# Recognition of ClpS by a helical minibinder

The target is the ATP-dependent Clp protease adapter protein ClpS from Planctomycetota: MAEVEERTAIRRRPEKGRPEKDSRPKRQPRYNVVLWDDDEHTYEYVIRMMKELFGHPQERGSQIAEQVDKLGKAICLTTTKEHAELKRDQIHAYGRDSLIARCQGSMSATIEPLPE

The starting binder has 90 residues: GNDSGLSPAERAERRFRRNLVRYLALVDEAYELLDEASDSDDPDVHRRAEELRERLRRLLRMVRENPKIIDKEAFMRALRRVVRELRALQ

The site on ClpS combines a helical surface, including Glu52, Leu53, Glu82, His83, Leu86, Lys87 and Gln90, with loops bearing Pro25, Arg27, Gln28, Arg30 and Thr80. Charged and polar groups thus lie close beside its leucines. The starting binder lays helix 1 along this surface, while helix 2 reaches the target's Glu82 and Leu86.

None of these binders has been made or assayed; all structures and outcomes are computed predictions. Each mutant is built from and compared with the template, the best design so far. Below, residues belong to the binder unless assigned to the target.

## Y31F and H46F

Tyr31, on helix 1, rests against the target's Glu82 and His83 and hydrogen-bonds to that glutamate. His46, on helix 2, has no lasting contact with ClpS. The mutant ranks far higher and becomes the template.

Phe31 keeps the ring contacts without the hydrogen bond, and Phe46 stays unengaged. The binder shifts, bringing Val21 against ClpS Glu52 and Leu24 against ClpS Gln90, while Arg53 loses its salt bridge to ClpS Glu82. These contacts do not readily explain so large a gain, and neither substitution can be credited alone.

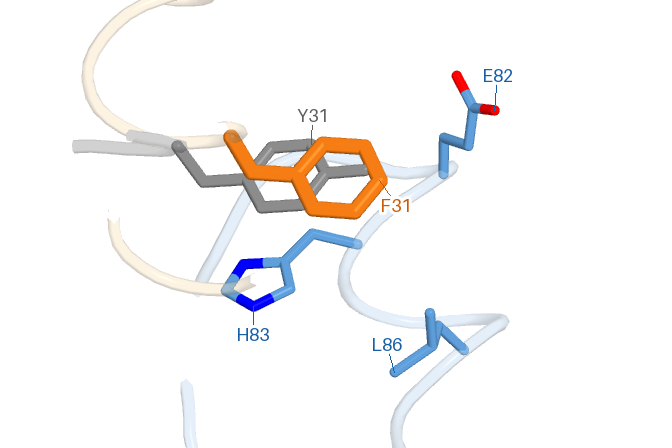
Y31F beside ClpS Glu82, His83 and Leu86, with the old side chain gray, the new one orange and target residues blue. Throughout, dashed lines are the polar contacts of just the one model drawn; the text goes by what most predictions agree on, which may be fewer bonds.

## L24N, F31Y and D39L

Along helix 1, Leu24 touches ClpS Leu53 and Gln90, Phe31 meets ClpS Glu82 and His83, and Asp39 grazes ClpS Pro25 and Lys26. Predicted binding is improved, and all three substitutions pass into the template.

Asn24 still touches the target's Leu53 and adds hydrogen bonds to its Lys87, Gln90 and Glu52 backbone. Tyr31 regains its hydrogen bond, and Leu39 settles against ClpS Pro25. In the shifted pose, Arg17 and Leu20 reach ClpS Glu52 and Arg53 recovers its salt bridge, although Arg57 loses its packing against ClpS Glu82. An amide, able to donate and accept hydrogen bonds, plausibly suits the polar surroundings of position 24, but its contribution is not isolated.

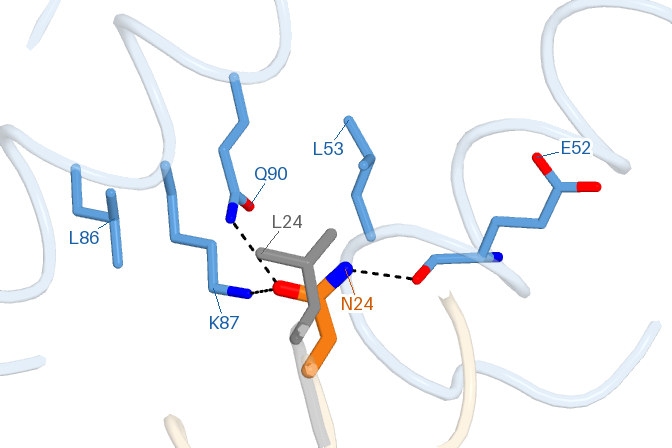
L24N among ClpS Glu52, Leu53, Lys87 and Gln90.

## Y31F and L39E

Tyr31 offers its hydroxyl to ClpS Glu82, and Leu39 lies against ClpS Pro25. Predicted binding is essentially unchanged, so the template stays.

The pose shifts, with Phe31 keeping the ring contacts and Glu39 only brushing the target's loop from Pro25 to Arg27. Neither the hydroxyl nor the leucine appears essential.

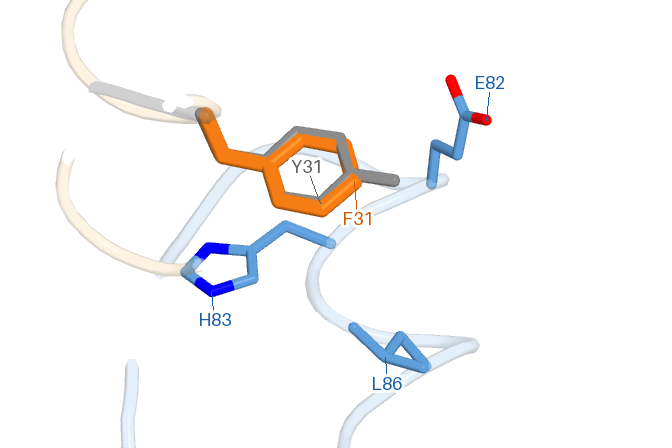
Y31F near ClpS Glu82, His83 and Leu86, with the old binder superposed on the new pose.

## L20N, V21A and D35T

On helix 1, Leu20 and Val21 lean on ClpS Glu52, while Asp35 forms a salt bridge with ClpS Arg30 and touches ClpS Thr80. This mutant ranks far lower and is dropped.

The binder moves, Asn20 and Ala21 disengage, and Thr35 merely grazes the target's Thr80. Lost nonpolar contact, the lost charge pair, or both could be responsible.

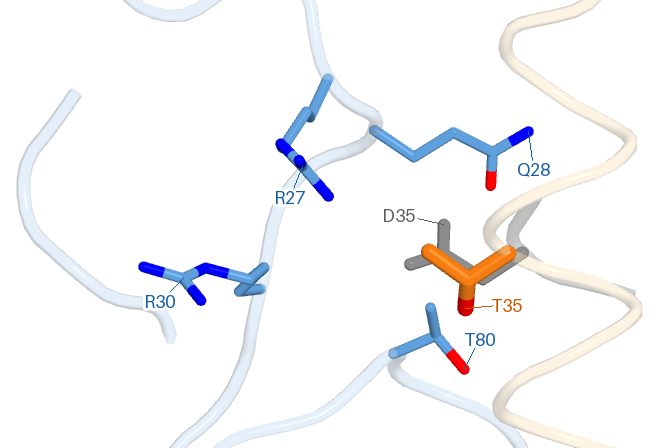
D35T beside ClpS Arg27, Gln28, Arg30 and Thr80.

## L39E and L60I

Leu39 contacts ClpS Pro25, and Leu60, on helix 2, meets ClpS Leu86. The mutant ranks level with the template, which is retained.

Glu39 now forms a salt bridge with the target's Arg27, perhaps offsetting the lost proline contact. Ile60 preserves the hydrophobic contact, as might be expected of a leucine isomer.

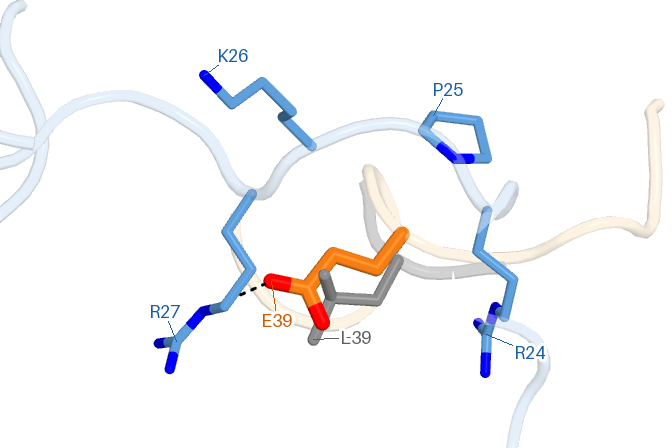
L39E beside the ClpS segment from Arg24 to Arg27.

## S40A and R57K

Ser40, in a loop, brushes ClpS Pro25, and Arg57, on helix 2, pairs with ClpS Glu82. Predicted binding hardly changes, and neither substitution is kept.

Ala40 is disengaged, and Lys57 makes only glancing contact with the glutamate. The salt bridge seems dispensable, possibly because Tyr31 and Arg53 engage the same carboxylate.

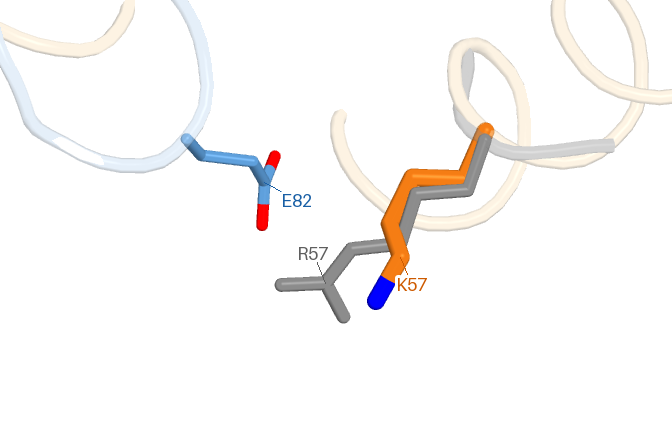
R57K opposite ClpS Glu82.

## D71N and K72S

Asp71 on helix 3 and Lys72 in the adjoining loop lie outside the interface. The ranking is about the same, and the template stands.

Asn71 and Ser72 also stay clear of ClpS, which probably explains why removing these charges matters little.

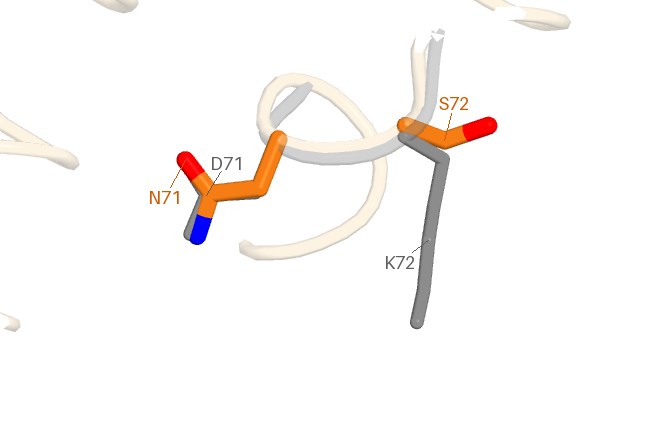
D71N and K72S, with no target residue near enough to be drawn.

## D28N and Y31V

Asp28, on helix 1, touches and hydrogen-bonds to ClpS His83 and forms a salt bridge with ClpS Lys87. One turn away, Tyr31 engages ClpS Glu82 and His83. Predicted binding is sharply reduced, and the mutant is discarded.

The binder cannot be placed reliably, so its new contacts are unknown. Losing both the charge and the aromatic ring may undo recognition around the target's His83, though the effects cannot be separated.

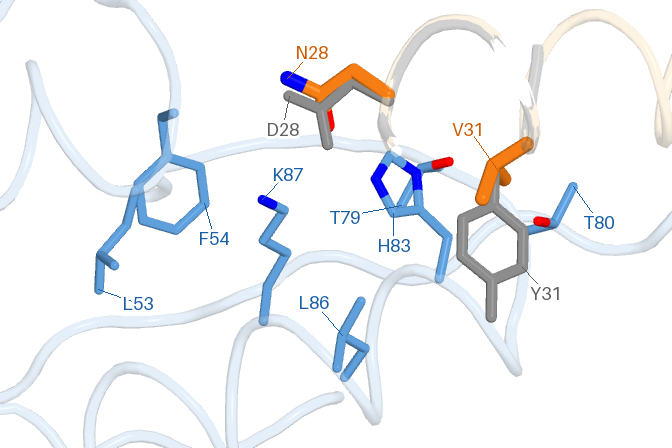
D28N and Y31V overlaid on the template's pose, near ClpS Thr80, His83, Leu86 and Lys87.

## E36L and R64A

Neither Glu36 on helix 1 nor Arg64 on helix 2 has a regular partner on ClpS. With predicted binding about the same, the template remains.

Leu36 and Ala64 find no partners either, suggesting that these positions contribute little to recognition.

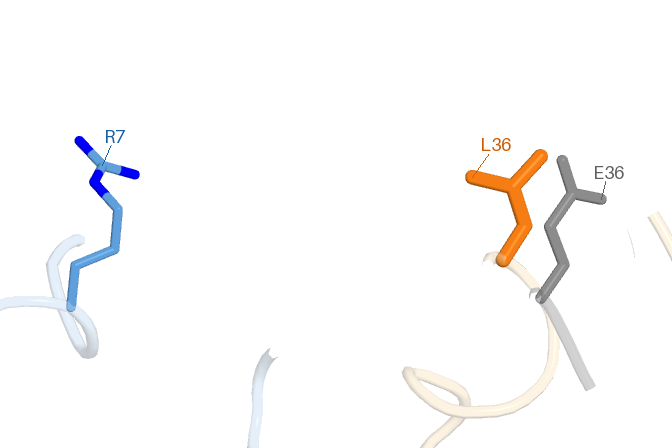
E36L with ClpS Arg7.

## F16Y, F46H and A78S

Phe16, Phe46 and Ala78, on helices 1, 2 and 4 respectively, make no sustained target contact. The mutant ranks alongside the template and is not adopted.

The replacements are equally unengaged. Since histidine returns to position 46 without evident cost, this template probably does not depend on Phe46.

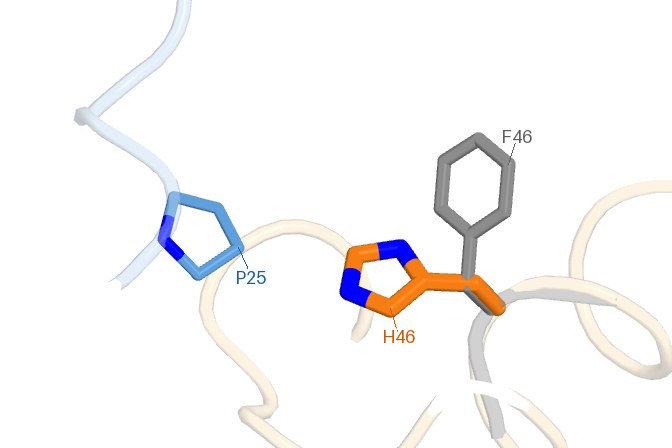
F46H with ClpS Pro25.

## D28P, S38T and R53A

Asp28 links ClpS His83 and Lys87, Ser38 on helix 1 touches ClpS Gln28, and Arg53 on helix 2 pairs with ClpS Glu82. Ranking far lower, the mutant is set aside.

No dependable pose emerges. Proline removes the carboxylate and, lacking a backbone amide hydrogen, may distort helix 1. Ala53 also gives up a charge, so the cause may be shared.

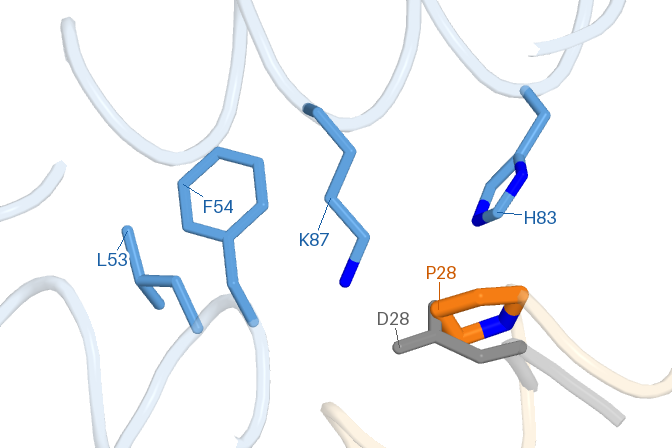
D28P overlaid on the template's pose, near ClpS Leu53, Phe54, His83 and Lys87.

## Y31H and S38Q

Tyr31 spans ClpS Glu82 and His83, while Ser38 sits against ClpS Gln28. There is no appreciable change in predicted binding, and the template is kept.

His31 retains only the contact with the target's His83. The longer Gln38 hydrogen-bonds to the target's Gln28 and Lys26 backbone, which may compensate for any loss.

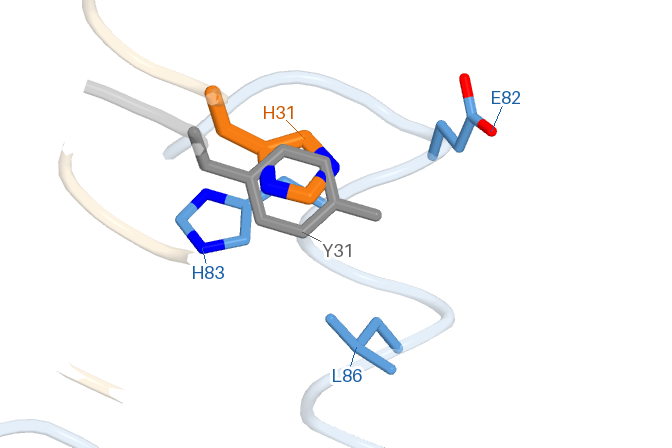
Y31H beside ClpS Glu82, His83 and Leu86.

## F16Y and Y31F

Phe16 has no stable target contact, whereas Tyr31 hydrogen-bonds to ClpS Glu82. The mutant ranks about equal and does not replace the template.

Tyr16 stays unengaged, and Phe31 still rests against ClpS Glu82 and His83. The ring therefore seems more useful than its hydroxyl.

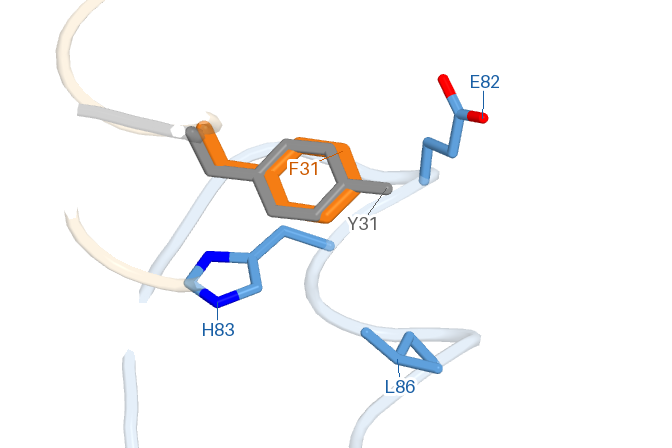
Y31F against ClpS Glu82, His83 and Leu86.

## R17Y and V27F

Arg17, on helix 1, forms a salt bridge with ClpS Glu52, hydrogen-bonds to ClpS Tyr94 and lies against ClpS Arg48 despite their like charges. Val27, on the same helix, skims ClpS Leu86. Predicted binding is greatly reduced, and both substitutions are rejected.

In an altered pose, Tyr17 meets the target's Leu86, Asp89, Gln90 and Ala93, hydrogen-bonding to the aspartate, while Phe27 has no lasting partner. Leu20 leaves ClpS Glu52, and Asn24 loses ClpS Leu53 and Lys87. The new contacts apparently cannot repay this displacement, which either substitution might cause.

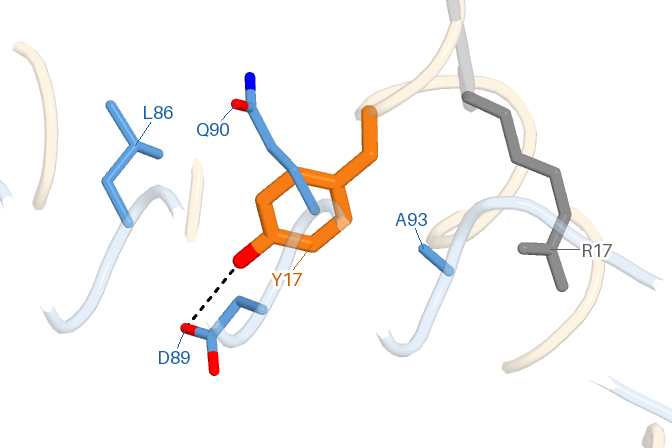
R17Y near ClpS Leu86, Asp89, Gln90 and Ala93, with the old binder superposed on the new pose.

## Y31F and E36L

Tyr31 contacts ClpS Glu82 and His83, and Glu36 has no consistent partner. Predicted binding is effectively unchanged, as is the template.

Phe31 preserves the packing and Leu36 adds none, again suggesting that the tyrosine's hydrogen bond is optional.

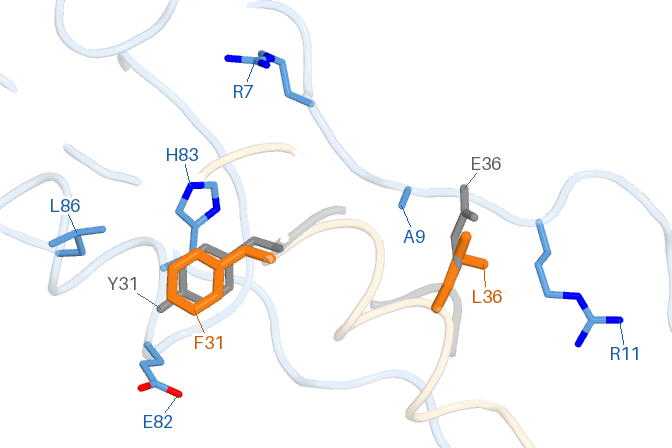
Y31F and E36L with ClpS Arg7, Arg11, Glu82 and His83.

## Y31F, S38G and R58E

Tyr31 lies against ClpS Glu82 and His83, Ser38 meets ClpS Gln28, and Arg58 on helix 2 is unengaged. The ranking holds roughly steady, and nothing is carried forward.

Phe31 keeps the ring contacts, Gly38 only grazes ClpS Pro25, and Glu58 finds no partner. The serine's contact appears to be a minor one.

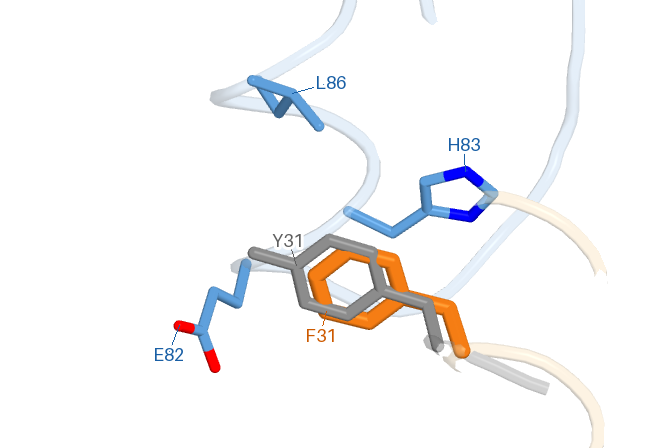
Y31F next to ClpS Glu82, His83 and Leu86.

## Y23K and D28S

Tyr23, on helix 1, lightly touches ClpS Gln90, while Asp28 engages ClpS His83 and Lys87. The mutant ranks much lower, leaving the template in place.

Lys23 makes the same faint contact as the tyrosine. Ser28, short and neutral, loses the salt bridge and hydrogen bond and scarcely reaches the histidine, and Tyr31 loses its hydrogen bond to ClpS Glu82. The missing carboxylate is the likelier cause, although Y23K cannot be excluded.

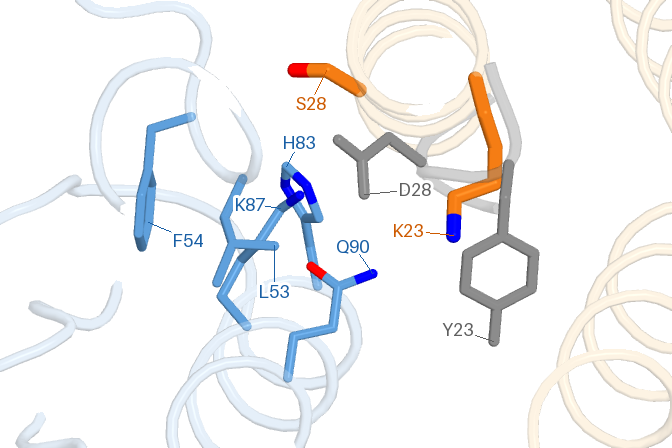
D28S and Y23K near ClpS Leu53, His83, Lys87 and Gln90.

## N24K, D28L and R53K

Asn24 touches the target's Leu53 and hydrogen-bonds to its Lys87, Gln90 and Glu52 backbone. Asp28 holds ClpS His83 and Lys87, and Arg53 pairs with ClpS Glu82. Predicted binding is strongly reduced, and the template is retained.

The pose is too uncertain to assign contacts. Plausibly, Leu28 deprives the target's Lys87 of its countercharge while Lys24 brings a like charge nearby.

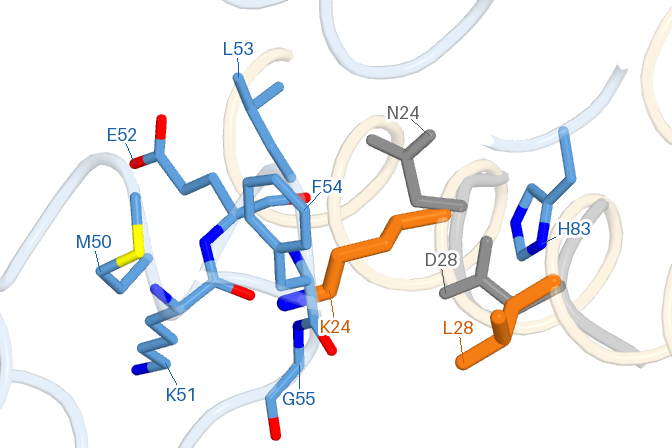
N24K and D28L overlaid on the template's pose, near ClpS Glu52, Leu53, Phe54 and His83.

## What ClpS favors in a binder

The highest-ranked design carries L24N, D39L and H46F relative to the start: GNDSGLSPAERAERRFRRNLVRYNALVDEAYELLDEASLSDDPDVFRRAEELRERLRRLLRMVRENPKIIDKEAFMRALRRVVRELRALQ

It ranks far higher than the starting binder, and its interface is predicted with confidence.

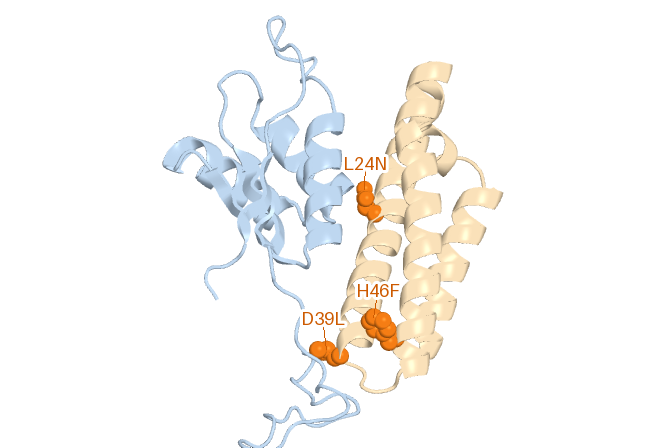
The final complex, with ClpS pale blue, the binder pale orange and side chains that differ from the start as orange spheres.

The predictions favor a polar center on helix 1, with Asp28 engaging the target's His83 and Lys87, and Asn24 hydrogen-bonding beside it. Position 31 suits an aromatic ring, whether tyrosine, phenylalanine or histidine. On one flank, Arg17 and the aliphatic Leu20 and Val21 gather around ClpS Glu52. On the other, acidic Asp35 meets ClpS Arg30. Helix 2 supplies positive charge near ClpS Glu82 and leucine or isoleucine at position 60 against ClpS Leu86. Positions 38, 39 and 57 tolerate varied side chains.

The predictions argue most consistently against replacing Asp28, since every mutant lacking it ranks far lower, although each also carries other substitutions. They also disfavor stripping the contacts at positions 20, 21 and 35 together, or placing aromatic side chains at both 17 and 27.